Designing a nanobody against a Brachyspira DUF3168 protein

The binder covers a lysine-rich helix near the start of this DUF3168 domain-containing protein from Brachyspira, along with neighboring strands and loops. All structures and binding effects here are computed, and none is measured.

Target: MMNKAMYKILKRISQSSQVEIAGVYFDFVEDEKVDINNNYIVYSLETNKPRYEYEYSRSIYQVAVYSKDLTTALEIQKYIGKYFTTLREKIDNIEICGCSVDSETHSKSENDFYQAISIINILYKY

Starting nanobody: DVQLVESGGGLVQPGGSLRLSCAYSGSIDSVSDMDWYRQAPGKERELVAGIYKDEDTGADSTNYADSVKGRFTISRDSAKNTVYLQMNSLKPEDTAVYYCNADWWRGDNVNNYWGQGTQVTVSS

Predicted starting complex, target first:
């Protein structure tokens, strides 16, 4: 399942990042796990595109970096984008055939966090 | 909670071998995805090897970092709740603290657990 593969990729990114990242979460971070001094990655599935005549599938993910420091959020976002741009590998039973970063934006959330959002497009097959 | 305990680290000469063990226990009696990570001094943590249950076959499948392929072997003994990392042809570059990591999935929710690590030193 692509969601589990995506988690494994982002976990690997979080562990190899020079900036400390406290966790990687699907859809949301539970309130009891939130520390305003920590950096987080939260990802969600935006769109699955059905296969047409091919074994290939395409998924579009939102990957959000949260940090109280904008420079930190943008550095993590940049690292994520560079990582995905060259990613070609098999994770579990899924072959990642190509990735693109469709957009990068940022804003300040109402909770005194900065939010850096990447839209990542993944082409893969089973 | 799940508890992870690594063992088997130590000092070894280049070209030597070590076998690391990761015993897991706690209120959760089945862990589907287990990884070994390592962290050399001044470096970031990196994935070394992983073992997961293949959803299609029900059998264990493995993956390896390019730097250890052909030298390291990950395996699991589910009866003993233990994952192993057999490390052969060790190089000074393999010197690191090795960490066991487990992911527990319930649907789309994941909990992640780390061991305390075991030191591997490859030195003349």
């Amino acid at each position: 399942m692509m969601n589990k593969a995506m988690y494994k990729i982002l976990k690997r990114i979080s562990q190899s990042s020079q900036v400390e990242i406290a966790g990687v979460y699907f859809d949301f971070v539970e309130d009891e796990k939130v520390d305003i001094n920590n950096n987080y990655i939260v990802y969600s599935l935006e769109t699955n595109k059905p296969r047409y005549e091919y074994e290939y599938s395409r998924s579009i993910y939102q990957v959000a970096v949260y940090s109280k420091d904008l420079t930190t959020a943008l550095e993590i976002q940049k690292y994520i984008g560079k990582y995905f741009t060259t990613l070609r590998e098999k994770i579990d039973n899924i072959e990642i055939c190509g990735c693109s970063v469709d957009s990068e934006t940022h804003s300040k959330s109402e909770n005194d966090f900065y939010q850096a959002i990447s839209i990542i497009n993944i082409l893969y097959k089973y | 909670d799940v508890q992870l305990v690594e063992s088997g680290g130590g000092l070894v000469q280049p070209g030597g071998s070590l076998r690391l063990s990761c015993a897991y226990s706690g209120s959760i009696d089945s862990v589907s995805d287990m990884d070994w990570y390592r962290q050399a001094p001044g470096k970031e943590r990196e994935l070394v090897a992983g073992i997961y249950k293949d959803e299609d076959t029900g059998a264990d499948s493995t993956n390896y970092a390019d730097s250890v392929k052909g030298r390291f072997t990950i395996s699991r003994d589910s009866a003993k709740n233990t994952v192993y990392l057999q490390m052969n042809s060790l190089k000074p570059e393999d010197t690191a603290v090795y960490y066991c990591n487990a992911d527990w999935w319930r649907g789309d929710n994941v909990n992640n657990y780390w061991g305390q690590g075991t030191q591997v030193t490859v030195s003349s």

Numbering is sequential along each chain. Each variant is built on, and compared with, the best design so far.

Does N111D in CDR3 make this nanobody a better binder? Prediction: Yes, it does. Asn111 only grazes the target's Lys33, whereas aspartate forms a salt bridge with it. That gain seems to outweigh the like charges now close together: Asp111 near target Glu30, and binder Arg106 near Lys33. The substitution is kept.

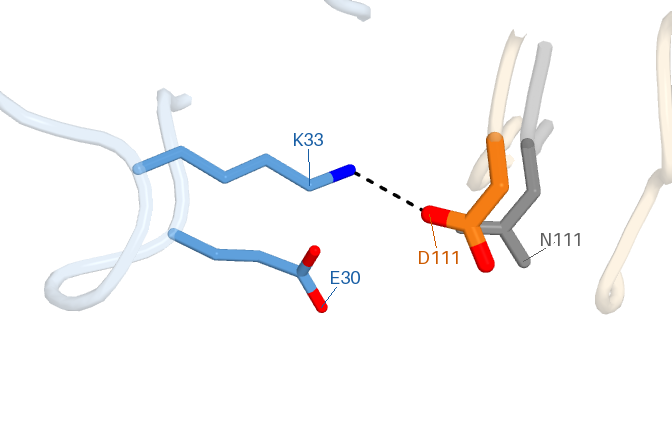
N111D beside target Glu30 and Lys33, with the old side chain gray, the new one orange and target residues blue. These views use one predicted model apiece and draw its polar contacts as dashes; a bond that most other predictions lack is treated as absent in the text.

How does N101Q in CDR3 change affinity for the target? Prediction: It probably lowers it sharply. Asn101 hydrogen-bonds to target Lys11, but with glutamine no reliable pose emerges. The longer amide may fit poorly here, and Asn101 stays.

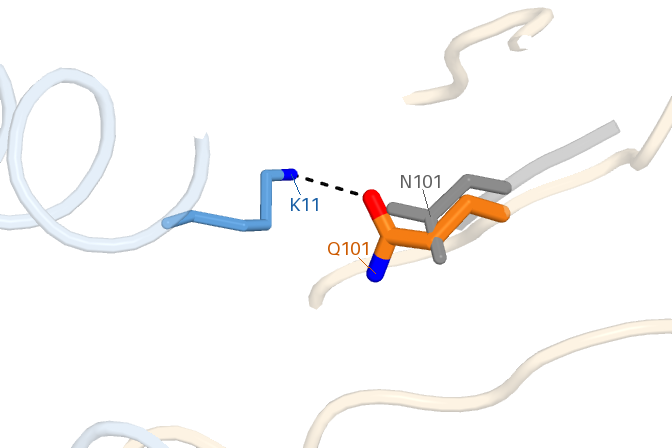
N101Q beside target Lys11.

Does the V110A variant, altered in CDR3, show enhanced affinity over the best design so far? Prediction: Yes, enhanced. Alanine rests against target Tyr7 as valine does, and binder Asn109 now packs against target Phe26 and hydrogen-bonds to its backbone. The smaller side chain may let the loop settle closer. Ala110 is carried forward.

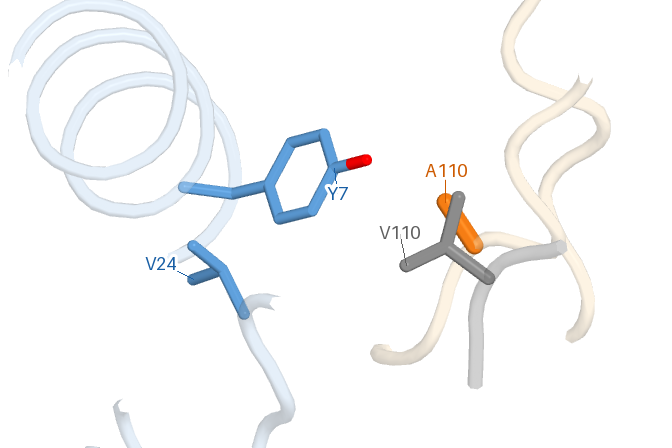
V110A with target Tyr7 and Val24.

Would S32R in CDR1 help or hurt the interaction? Prediction: Neither, really. Serine only brushes target Lys4, and arginine finds no lasting partner, so little seems to be at stake. Ser32 remains.

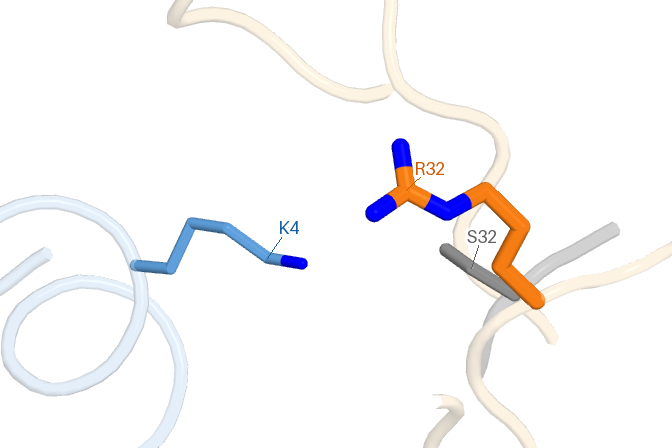
S32R near target Lys4.

Do Y52S in CDR2 and D103F in CDR3 make a better binder? Prediction: Yes, they do. Tyr52 lies against target Asp92 and hydrogen-bonds to its backbone; serine also hydrogen-bonds to Asp92. Phe103 gives up aspartate's hydrogen bond to target Tyr7 and salt bridge to Lys11, and instead packs against Tyr7, Lys8 and Lys11. Lysine's long hydrocarbon stem can make a good seat for a ring.

Binder Asn112 now hydrogen-bonds to Tyr7 and Lys11, perhaps replacing the lost polar contacts, and binder Trp105 reaches target Asn3. The binder's Tyr37 and Asn109 lose their packing against Lys11 and Phe26, respectively. Both substitutions are kept, though their separate effects are unknown.

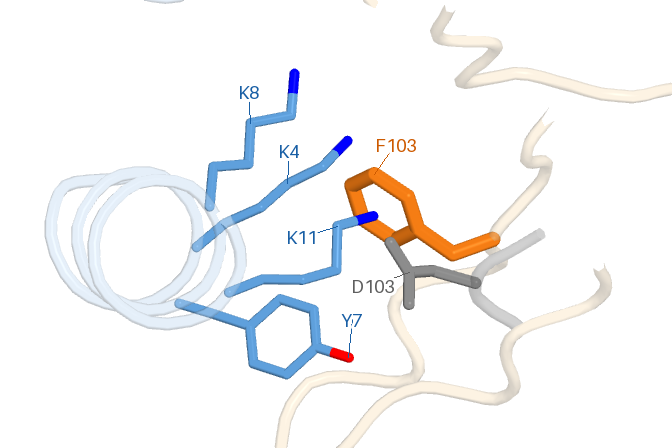
D103F with target Lys4, Tyr7, Lys8 and Lys11.

How does D54L in CDR2 change affinity? Prediction: It probably leaves it unchanged. A hydrogen bond to target Asn93 gives way to packing against Asp92 and Asn93, apparently an even trade, although binder Asp111 also regains its salt bridge to target Lys33. The variant is set aside.

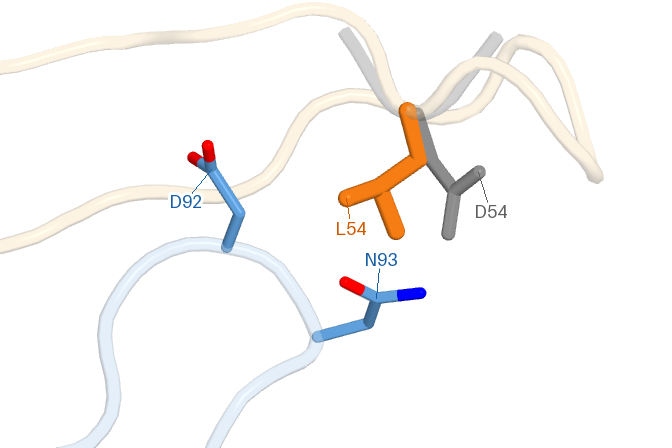
D54L beside target Asp92 and Asn93.

Does the variant with W104L and D108V, both in CDR3, show enhanced affinity? Prediction: No, comparable. Neither residue at 104 holds a steady contact. Asp108 skims target Phe26, and valine only skims Phe26 and Phe28. New contacts from binder Tyr37 to target Lys11, and from binder Arg45 to the backbone of target Ser16, bring no evident gain. Neither substitution is adopted here.

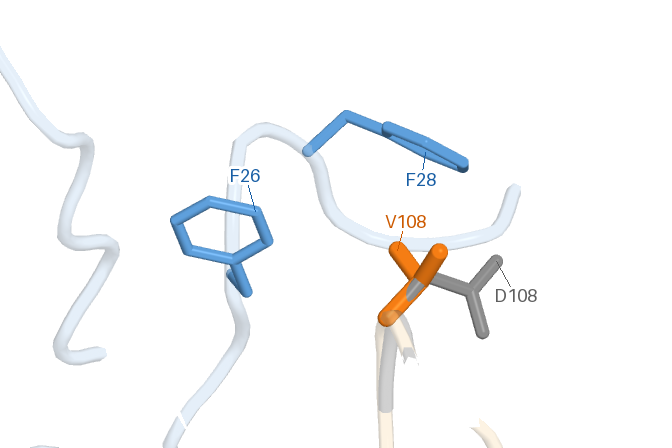
D108V near target Phe26 and Phe28.

Would N101L with D108V, both in CDR3, help or hurt? Prediction: Hurt. Leu101 packs against target Lys11 in place of asparagine's hydrogen bond, and binder Asp35 loses its salt bridge to that lysine. Val108, like aspartate, hardly reaches target Phe26. The lost polar contacts may matter in this setting, but neither substitution is tested alone. The pair is dropped.

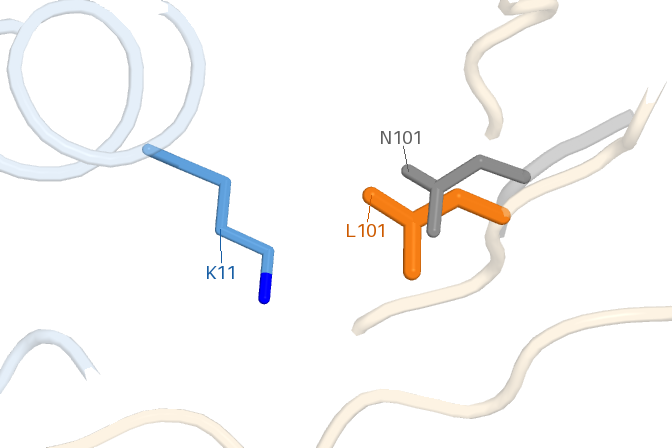
N101L beside target Lys11.

Do V31F in CDR1, D54L in CDR2 and D108V in CDR3 together make a better binder? Prediction: Yes, they do. Position 31 has no steady contact before or after. Leu54 again trades the hydrogen bond to target Asn93 for packing against Asp92 and Asn93. Val108 now sits against target Phe26, as does binder Asn109. A nonpolar side chain suits that ring, but no single substitution can take the credit. All three are carried forward.

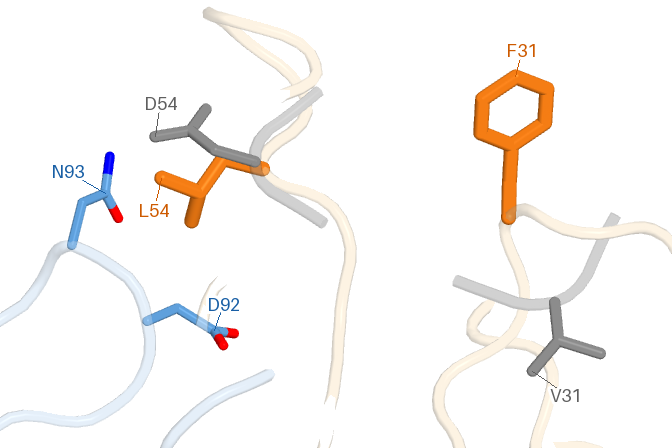
D54L and V31F, with target Asp92 and Asn93.

How does W104L alone change affinity? Prediction: It probably leaves it unchanged. Neither side chain engages the target steadily, and binder Asn109 stops packing against target Phe26 at no apparent cost. Trp104 stays in the best design so far.

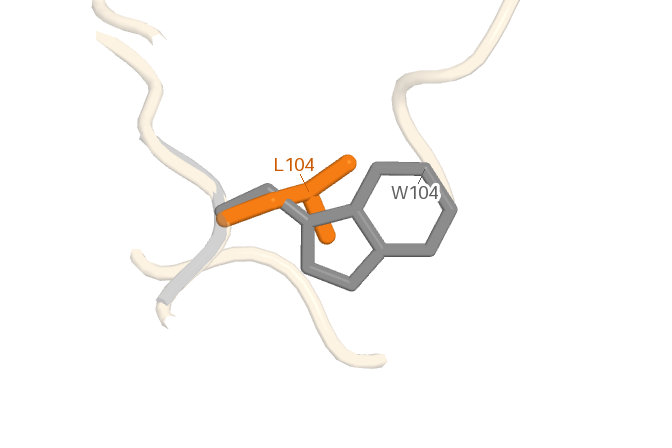
W104L, with no target residue close enough to draw.

Does the D33W variant, altered in CDR1, show enhanced affinity? Prediction: No, greatly diminished. Asp33 forms salt bridges with target Lys4 and Lys8, despite lying near the like-charged Asp92. With tryptophan, the binder finds no dependable pose, plausibly because the charge is gone and the ring is bulky. Asp33 is retained.

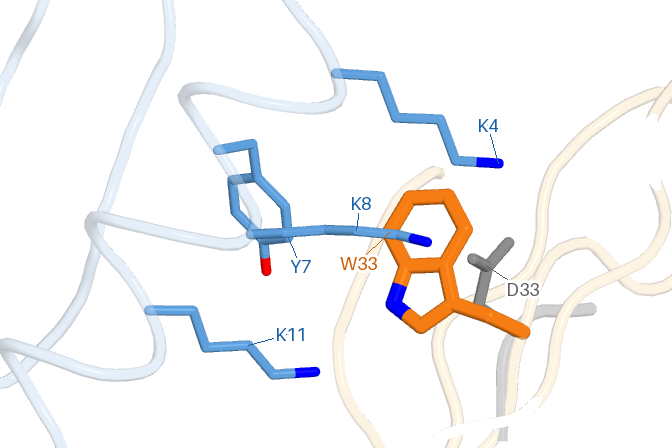
D33W laid onto the earlier design's pose, with target Lys4, Tyr7, Lys8 and Lys11.

Would D33Q, L54Y and N112I, one in each CDR, help or hurt? Prediction: Hurt. The modelled binder shifts to a different pose. Position 33 leaves target Lys4 and Lys8 for Arg88 and the backbone of Cys97. Position 54 leaves target Asp92 and Asn93 for a patch including Lys78, Lys82 and Glu104. Position 112 swaps hydrogen bonds to target Tyr7 and Lys11 for packing against Glu53, Tyr56 and Leu123. Losing polar anchors may release the original pose, though the effects cannot be separated. None is kept.

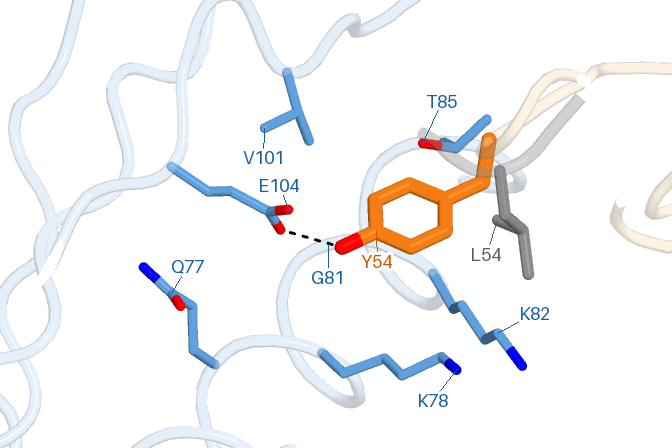
L54Y with the old binder laid onto the new pose, among target Gln77, Lys78, Gly81, Lys82, Thr85, Val101 and Glu104.

Do N101L and W104L in CDR3 make a better binder? Prediction: Yes, they do. Leu101 again replaces the hydrogen bond to target Lys11 with packing, while position 104 still has no steady contact. Binder Tyr37 now packs against target Arg12 and hydrogen-bonds to its backbone, and binder Glu55 pairs with target Lys4. The binder loses the salt bridges from Asp33 to Lys4 and from Asp35 to Lys11, as well as Trp105's contact with Asn3.

The Lys11 bridge is also lost in the earlier, poorer N101L variant, so that loss alone does not decide the outcome. Leucine's value seems to depend on the surrounding substitutions, and the contacts do not fully explain how. Both substitutions are kept.

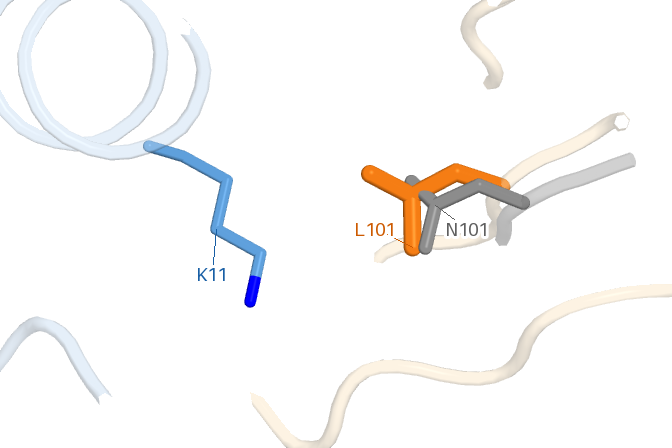
N101L beside target Lys11.

How does F103Q in CDR3 change affinity? Prediction: It probably lowers it steeply. Phe103 nestles against target Tyr7, Lys8 and Lys11, while glutamine yields no convincing pose. It offers neither the ring's broad surface nor the original aspartate's charge, which may be why it fails. Phe103 stays.

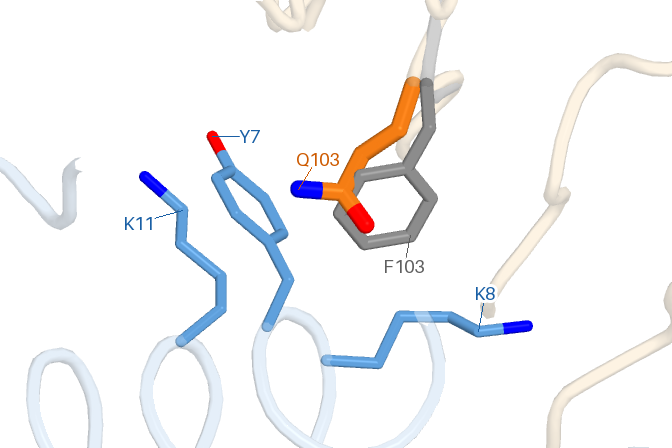
F103Q laid onto the earlier design's pose, with target Tyr7, Lys8 and Lys11.

Does the variant with V108R and N112H, both in CDR3, show enhanced affinity? Prediction: No, greatly diminished. Val108 packs against target Asn3 and Phe26, and Asn112 hydrogen-bonds to target Tyr7 and Lys11. With both replaced, no trustworthy pose remains. Arginine may be unwelcome near the lysine-rich helix, or histidine may miss asparagine's hydrogen bonds. Neither is adopted.

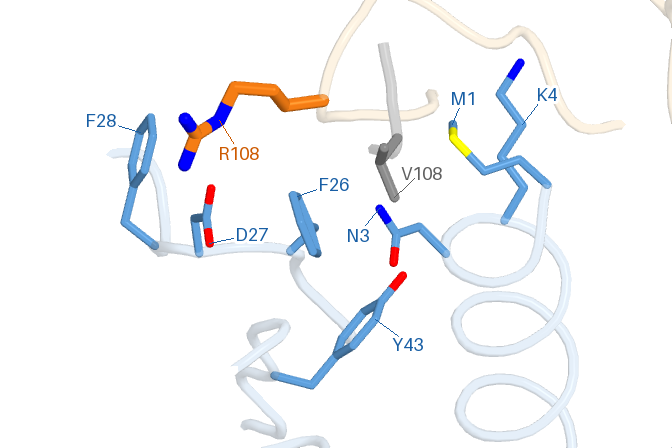
V108R laid onto the earlier design's pose, with target Met1, Asn3, Lys4, Phe26, Asp27, Phe28 and Tyr43.

The best design overall carries V31F, Y52S, D54L, N101L, D103F, W104L, D108V, V110A and N111D. It is predicted to bind far better than the starting nanobody, with a confidently modelled interface.

Final nanobody: DVQLVESGGGLVQPGGSLRLSCAYSGSIDSFSDMDWYRQAPGKERELVAGISKLEDTGADSTNYADSVKGRFTISRDSAKNTVYLQMNSLKPEDTAVYYCLAFLWRGVNADNYWGQGTQVTVSS

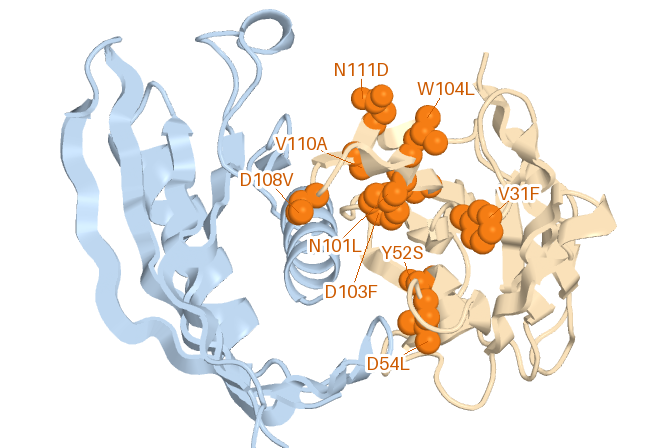
The final complex, target pale blue and binder pale orange, with side chains that differ from the start as orange spheres.

What does this target want from a binder? The predictions favor covering its Tyr7, Lys8 and Lys11 with an aromatic ring at binder position 103, supported by Trp105, a small residue at 110 and hydrogen bonds from Asn112. They favor acidic side chains at binder positions 33, 55 and 111, facing target Lys8, Lys4 and Lys33. Binder Val108 and Asn109 cover target Phe26, while Ser52 and Leu54 meet the loop at target Asp92. The framework's Tyr37, Glu44, Arg45, Leu47 and Trp114 hold the target from Arg12 to Gln18.

Leucine at binder position 101 is favored only in some combinations, and positions 31, 32 and 104 offer no firm contact. The predictions argue against glutamine at 101 or 103, tryptophan at 33, and the tested combinations that replace Asn112.